The target, bacterial N5-carboxyaminoimidazole ribonucleotide mutase: MSVRVGIVMGSDSDWPVMKDAAEALTEFGIEFEADVVSAHRMPEEMLAYGKDAAGRGIQVIIAGAGGAAHLPGMLASVTPLPVIGVPVPLKYLDGMDSLLSIVQMPAGVPVAAVAVGNARNAGLLAVRILAATDPDLQQKMTEFQSTLRDSAHEKGKVVRDQAAPRRAGF

The starting design, a 63-residue minibinder: MTTEELFSELGALMARRLDGEATEAEMERMAELVKELKRRGMAFGQSPELTQRYINAIRAARQ

Folding the sequences together gives this model.
């Protein structure tokens, strides 16, 4: 099994957020790699990662960064692969700076972004990208959506049961 | 401070942040400005018009 998804982040402090993407990929049996590639401290390694990933068999890059979050956009500038940006929230701005750094790319340099802190949805989106040409993954995703539907029905039942008007017994 | 003054200062500080140049004190000040704008019902992302106003303040600071 070859590595199909690359998870990269600007700092090891991003891993508590980014590991949720790895967990999502594991749930679907997708081989991945995860590493720290700092755009500021490792610019040559970051550019090489983006340029070489497709040749190594990677099909999707998930890139997490906080603050002045340049990593996803810089990777998107040098790779032909889809890049999913995860805005990691830092102490002060609840990730507004992270999100703006990721989504405000020039025309021609797209980054797909998920909600601040939502690396799990980045992992799930990577699965969906792969599933576009993989019927077995499509079926797994359909089954996952079924379990979400069943869980939502059960939670709705709990709420309705708790909110239901009580008739006087006896 | 007027809302215009809040946006002007926030735009200048955020421009520095997005370039990786903001100090800890500037980060704290930005947090205060964002909190005050939220209190006035003017949070980032609350509407397309407010989102654009934040973006315009940053752009103005970069000119």
């Amino acid at each position: 099994m070859s590595v199909r998804v690359g998870i990269v982040m600007g700092s090891d402090s991003d891993w508590p957020v980014m590991k949720d993407a790895a967990e999502a990929l594991t749930e679907f049996g997708i081989e991945f790699e995860a590493d720290v590639v700092s755009a500021h401290r490792m610019p040559e390694e970051m550019l090489a990662y983006g340029k070489d990933a497709a040749g190594r068999g990677i099909q999707v890059i998930i890139a997490g960064a906080g603050g002045a979050a340049h990593l996803p956009g810089m990777l998107a500038s040098v790779t032909p692969l889809p890049v999913i940006g995860v805005p990691v929230p830092l102490k002060y701005l609840d990730g507004m700076d992270s999100l703006l750094s990721i989504v405000q790319m020039p025309a021609g340099v797209p980054v797909a972004a998920v909600a601040v802190g939502n690396a799990r949805n980045a992992g799930l989106l990577a699965v969906r990208i792969l599933a576009a040409t993989d019927p077995d993954l499509q079926q797994k995703m359909t089954e996952f959506q079924s379990t979400l539907r069943d869980s939502a029905h059960e939670k709705g039942k709990v709420v309705r049961d708790q909110a239901a008007p009580r008739r006087a017994g006896f | 401070m007027t809302t215009e003054e809040l946006f002007s200062e926030l735009g200048a500080l955020m421009a520095r942040r997005l370039d990786g140049e903001a100090t800890e004190a500037e980060m704290e000040r930005m947090a205060e400005l964002v909190k005050e704008l939220k209190r006035r019902g003017m949070a980032f992302g609350q509407s397309p018009e407010l989102t654009q106003r934040y973006i315009n303040a940053i752009r103005a600071a970069r000119q």

The site centres on a target loop carrying Tyr92, Leu93 and Asp94 and the following helix with Met96, Asp97 and Leu100, with Gly67 and His70 nearby. All three binder helices reach it, and every edit below is to the binder. The structures and outcomes all come from computation, and nothing has been checked at the bench.

Step 1 is A31R, in helix 2, where the alanine rests against the target's Tyr92. Honestly, the mutant looks like a step backward in predicted binding. The model cannot place it reliably, but arginine may be too bulky for a spot that suits a methyl group.

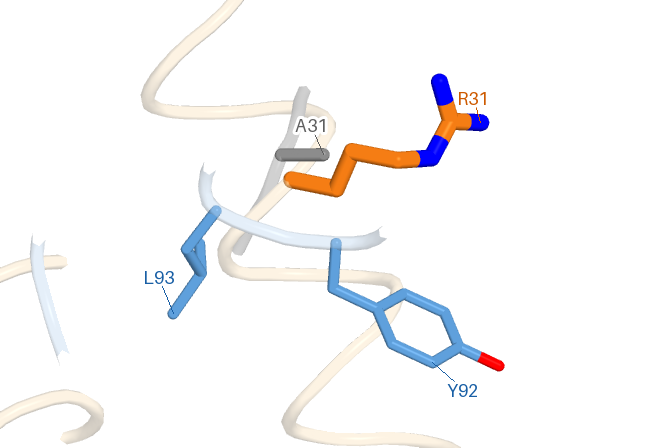
A31R beside target Tyr92 and Leu93, with the old side chain gray, the new one orange and target residues blue. In every panel, a dashed line is a polar contact in that particular model; the text goes by what most predictions agree on, which may be fewer bonds.

Step 2 pairs M27Y with F44L. Met27 in helix 2 touches target Tyr92 and Leu93, and Phe44 in helix 3 touches target Met96 and Leu100. With these edits, the modelled complex seems more loosely bound. No dependable binding mode emerges. A rigid tyrosine could crowd the loop, or leucine could cover less nonpolar surface.

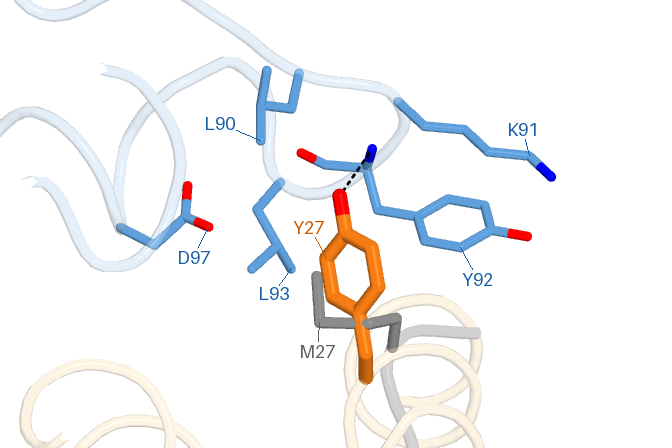
M27Y with target Leu90, Lys91, Tyr92, Leu93 and Asp97.

Step 3 changes helix 1 and a loop with A12E and A43N, neither alanine being in steady contact with the target. Predicted effect on the binder's hold: neither tighter nor looser. The new residues also stay off the interface, which probably explains the tolerance, although binder Val34 now meets target Met96. Neither edit is kept.

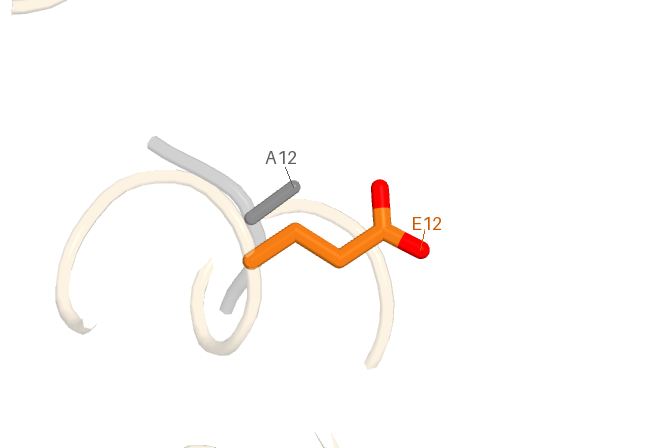
A12E, with no target residue near enough to draw.

Step 4 combines L18H and M30F. Leu18 in helix 1 lies against target Asp97 and Leu100 and makes a backbone hydrogen bond to His70, while Met30 in helix 2 touches target Leu93. Set against the running best, this variant is predicted to be a far weaker binder. Its placement is uncertain. Polar histidine may be a poor partner for the target's Leu100, or the phenylalanine ring may not fit.

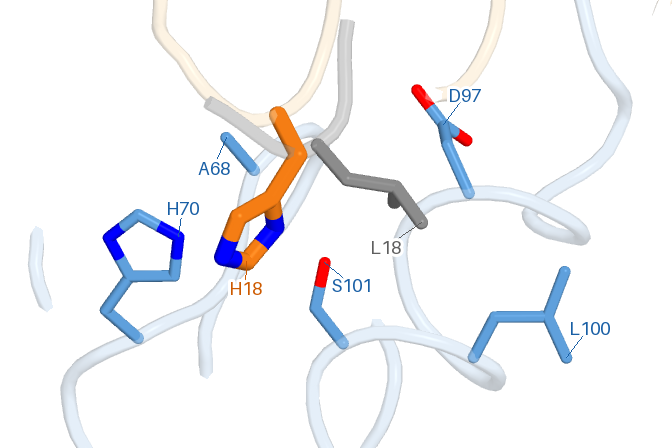
L18H laid onto the earlier design's pose, near target His70, Asp97, Leu100 and Ser101.

Step 5 is V34P plus R59H. Val34 in helix 2 grazes target Leu93 and Met96, and Arg59 in helix 3 has no lasting contact. Honestly, the prediction looks like a big step backward. There is no trustworthy structure to inspect, but proline is the likelier culprit, since it lacks the backbone NH that a helix uses for hydrogen bonding.

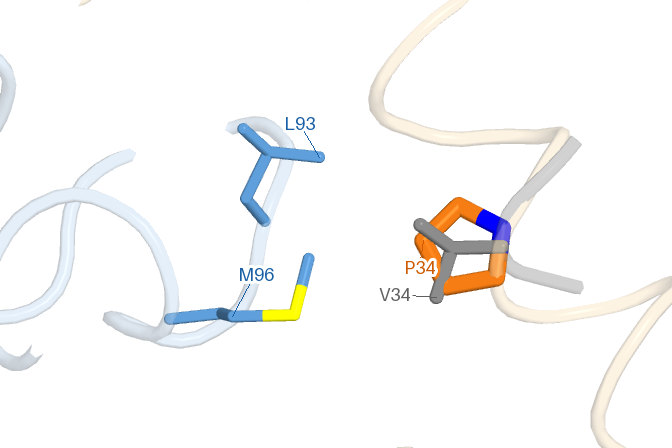
V34P laid onto the earlier design's pose, beside target Leu93 and Met96.

Step 6, E49R, reverses a charge in helix 3 at a position with no steady target contact. With E49R, the modelled complex seems more tightly bound, and this becomes the running best. Arg49 finds no partner either, though binder Leu18 picks up target Ser101. The contacts don't really explain the gain; longer-range electrostatics is one possibility.

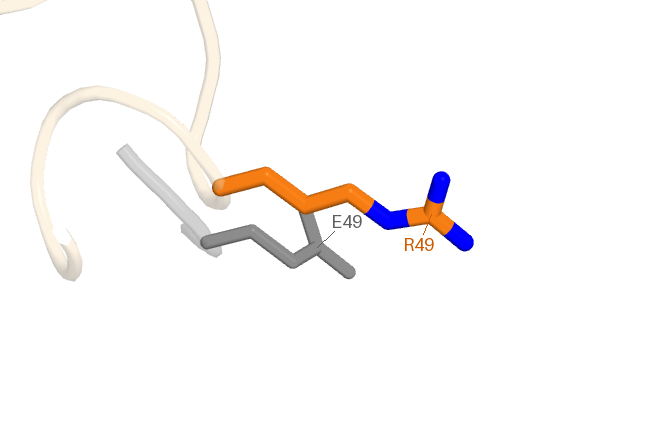
E49R, with no target residue within drawing range.

Step 7 is R17M. In helix 1, Arg17 sits against target Gly67 and Asp97 and forms a salt bridge with the latter. Computed effect on the binder's hold: much looser. The model no longer settles on a pose. Methionine keeps much of the length but none of the charge, so the salt bridge is probably an anchor.

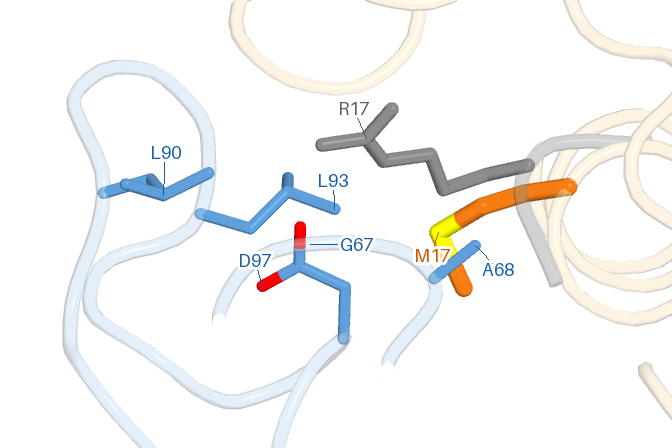
R17M with target Gly67, Ala68, Leu90, Leu93 and Asp97.

Step 8 brings P48F and A60R to helix 3, where neither original residue holds onto the target. Set against the running best, the variant is a stronger predicted binder, and both edits carry forward. Phe48 lies on target Leu99 and Leu100, while Arg60 stays unengaged. Binder Met14 and Gln52 also reach Leu100 as Phe44 leaves it, and binder Glu24 and Glu28 stop packing against target Tyr92. Covering the leucines with a ring is a plausible cause, though the edits aren't separated here.

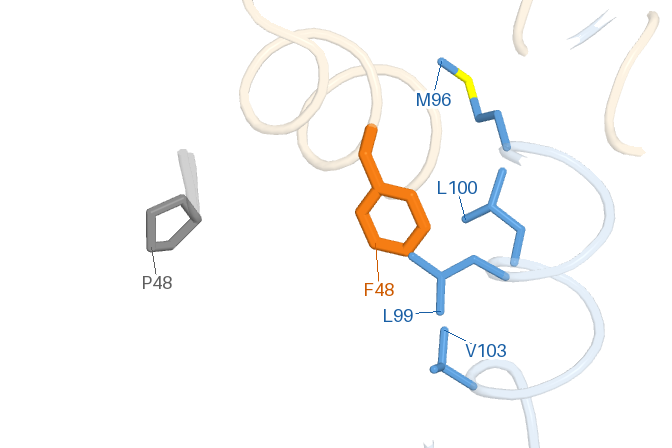
P48F with the old binder laid onto the new pose, near target Met96, Leu99, Leu100 and Val103.

Step 9 is S47I, at a helix 3 serine that only brushes target Met96. Honestly, this mutant looks like an improvement in predicted binding, and it becomes the running best. Ile47 settles against Met96, binder Glu24 and Glu28 return to target Tyr92, and binder Asn56 hydrogen-bonds to target Gln104. A larger, greasy side chain likely covers the methionine better than a hydroxyl can.

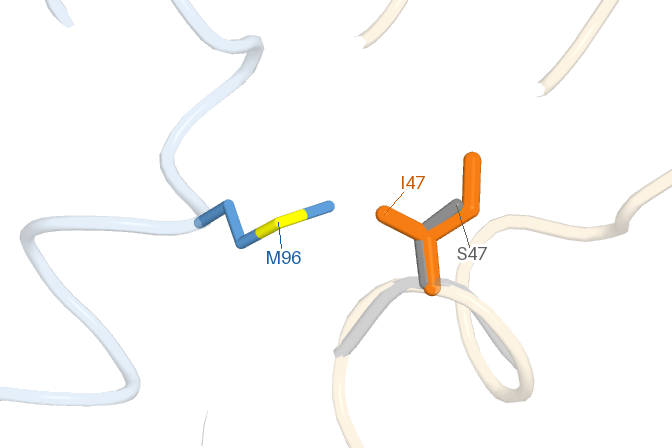
S47I next to target Met96.

Step 10, Q52N, shortens a helix 3 residue that touches target Leu100 and Gln104. With Q52N, the modelled complex seems just as tightly bound, so Gln52 stays. The asparagine keeps the Leu100 contact and hydrogen-bonds to Gln104, while binder Phe44 gains target Asp94. Apparently either amide will do.

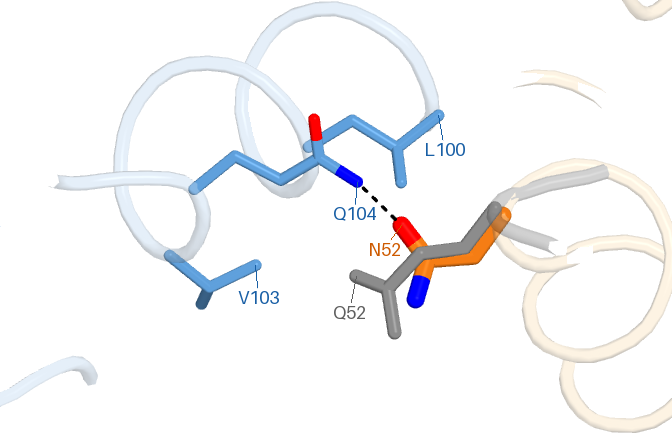
Q52N with target Leu100, Val103 and Gln104.

Step 11 is F44W, enlarging a ring that currently rests on target Met96. Expected effect on the binder's hold: about none, and the edit is dropped. Tryptophan reaches target Leu99 as well as Met96, which suggests there is room for a bigger aromatic but little reward for it.

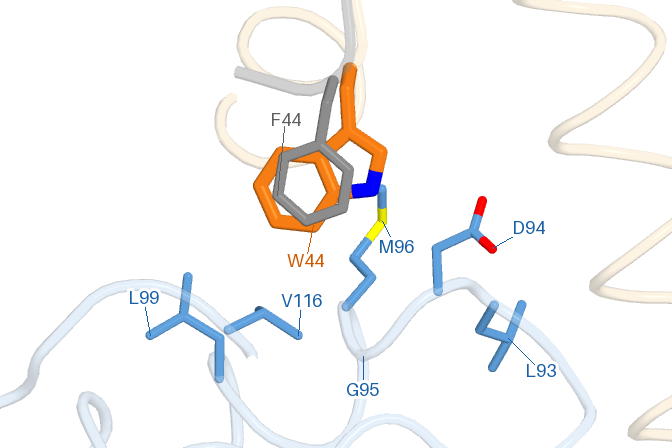
F44W among target Leu93, Asp94, Met96, Leu99 and Val116.

Step 12 is T51N, in helix 3, where the threonine skims target Leu100. Against the running best, this variant is predicted to bind far more weakly. Asn51 makes only glancing contact with target Met96 and Leu100, so the contacts leave the size of the loss unexplained. Perhaps an amide is costly to tuck beside this hydrophobic patch without a hydrogen-bond partner.

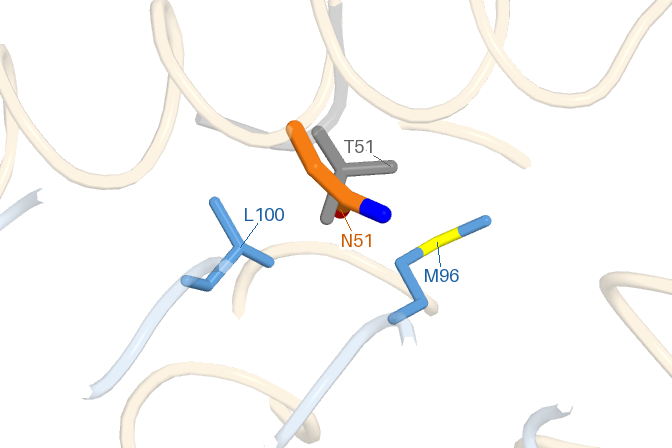
T51N beside target Met96 and Leu100.

Step 13, F48M, replaces the ring lying on target Leu99 and Leu100. Honestly, the mutant looks like a setback for computed binding. Met48 keeps both leucines and adds target Met96, while binder Asn56 loses its hydrogen bond to target Gln104. A broad, rigid ring probably fits this surface better than a flexible chain, even one with more neighbours.

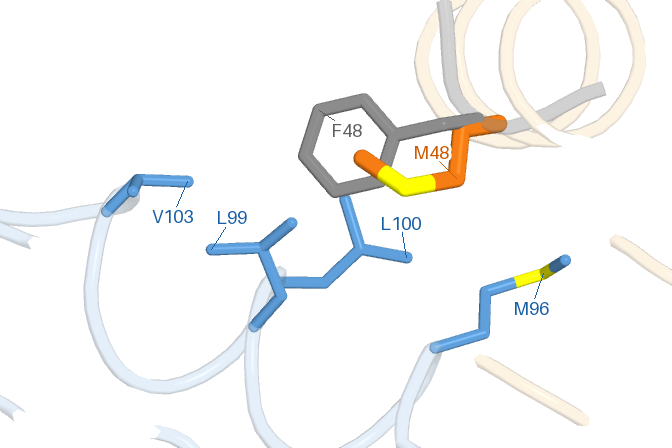
F48M with target Met96, Leu99, Leu100 and Val103.

Step 14 is N56L, at the helix 3 asparagine that hydrogen-bonds to target Gln104. With N56L, the predicted complex seems as tightly bound as before, and the running best stands. Leucine makes no steady contact, so that bond appears dispensable, and its loss is unlikely to explain the F48M result.

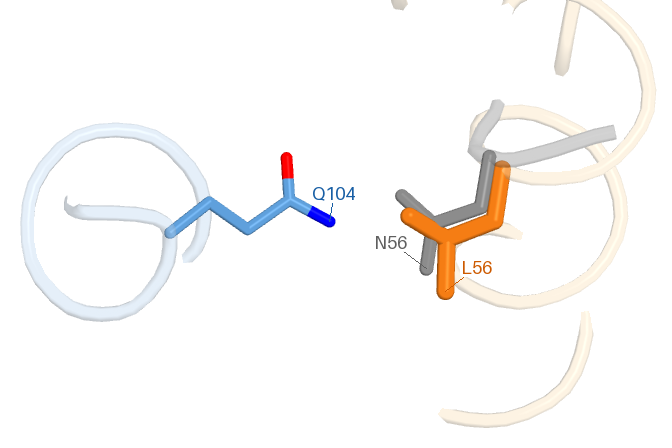
N56L near target Gln104.

Step 15 combines E24K and Q52V. Glu24 in helix 2 both leans on and hydrogen-bonds to target Tyr92, and Gln52 touches target Leu100 and Gln104. Predicted effect on the binder's hold: far looser. Both replacements hardly reach those partners, binder Asn56 loses its bond to Gln104, and binder Thr51 gains target Met96. Lysine cannot accept a hydrogen bond from tyrosine, and valine is short and lacks an amide, so either or both could be responsible.

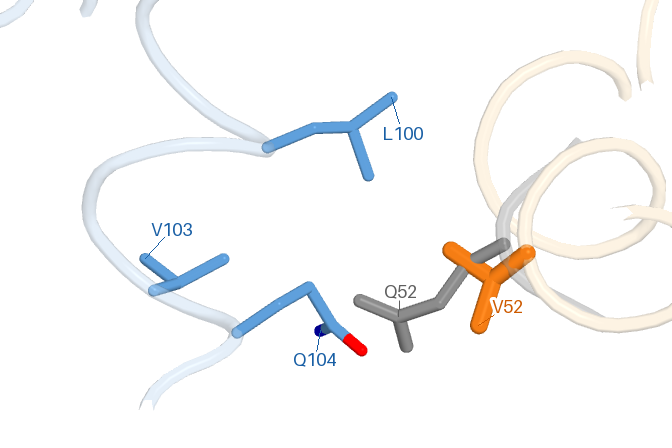
Q52V with target Leu100, Val103 and Gln104.

Step 16 is M27Q with I55Y. Met27 contacts target Tyr92 and Leu93, while Ile55 in helix 3 just grazes target Leu100 and Gln104. Set against the running best, the variant is modelled as an equivalent binder and is not kept. Gln27 retains only Tyr92, and binder Met14 also loses Leu93. Meanwhile Tyr55 presses against Leu100 and Gln104, and binder Glu28 hydrogen-bonds to Tyr92. The gains and losses may cancel.

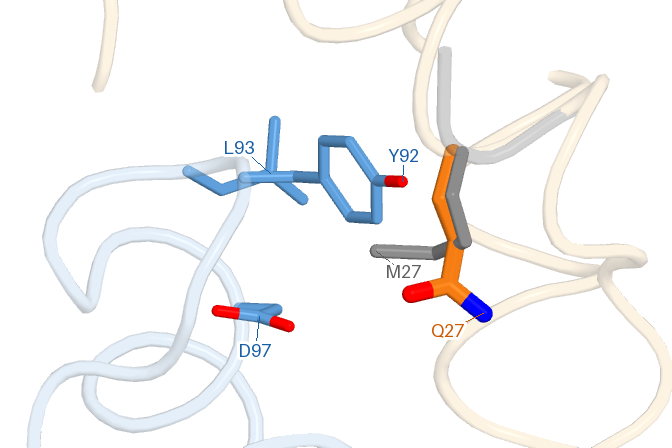
M27Q beside target Tyr92, Leu93 and Asp97.

Step 17 is E28I, at a helix 2 glutamate lying against target Tyr92. Honestly, the prediction looks like a wash, so Glu28 remains. Isoleucine touches the same ring, suggesting that this contact needs some side-chain surface but no particular charge.

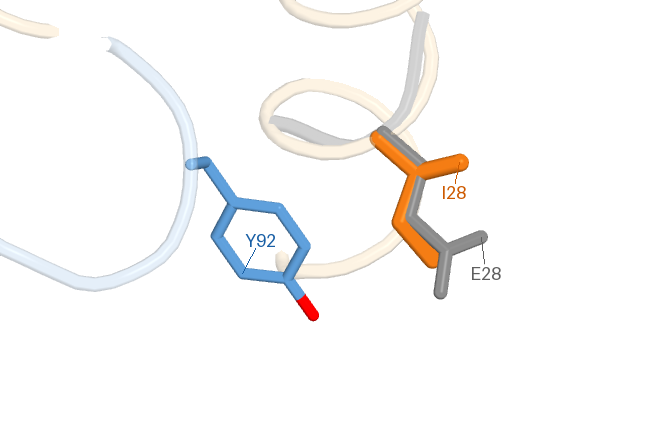
E28I next to target Tyr92.

Step 18 pairs A15I with V34M. Ala15 in helix 1 has no steady contact, and Val34 only brushes target Leu93. With these edits, the modelled complex seems more tightly bound, and both are kept. Ile15 stays off the target, but Met34 spans its Leu93 and Met96. Binder Phe44 also gains target Asp94, and Phe48 gains target Met96 and Val103. Methionine, long and comfortable in a helix, plausibly fills space that valine leaves open, though A15I may contribute too.

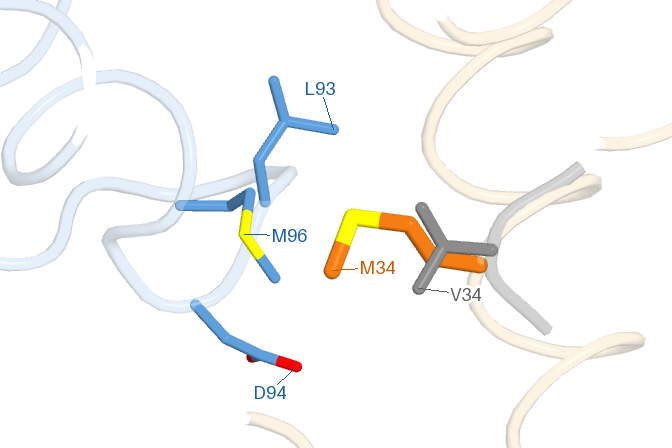
V34M with target Leu93, Asp94 and Met96.

The overall best carries A15I, V34M, S47I, P48F, E49R and A60R, and is predicted to bind far better than the start: MTTEELFSELGALMIRRLDGEATEAEMERMAELMKELKRRGMAFGQIFRLTQRYINAIRRARQ

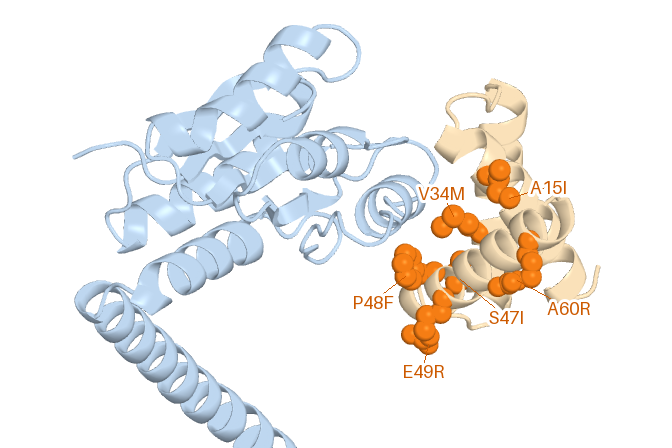
The whole final complex, with the target pale blue, the binder pale orange and the side chains that differ from the start as orange spheres.

What the predictions favor is nonpolar cover over the target's Leu93, Met96, Leu99, Leu100 and Val103. On the binder, that means Met14, Leu18, Met27 and Met30, isoleucine at 47, phenylalanine at 48, and probably an aromatic at 44 and methionine at 34. Around that patch, they favor keeping Arg17 paired with target Asp97. The best model also has Lys38 on target Asp94, Glu24 on target Tyr92 and an amide at 52 on target Gln104, though no step isolates the need for these. Arginine is preferred to glutamate at 49 despite making no steady contact, while positions 28 and 56 tolerate nonpolar replacements.

The models argue against swapping Arg17 for a neutral chain, or putting arginine at 31 or asparagine at 51. Proline at 34 is also suspect, as are the pairs L18H with M30F, M27Y with F44L, and E24K with Q52V. An extra contact alone does not ensure tighter predicted binding, so look for side chains whose shape suits the hydrophobic patch.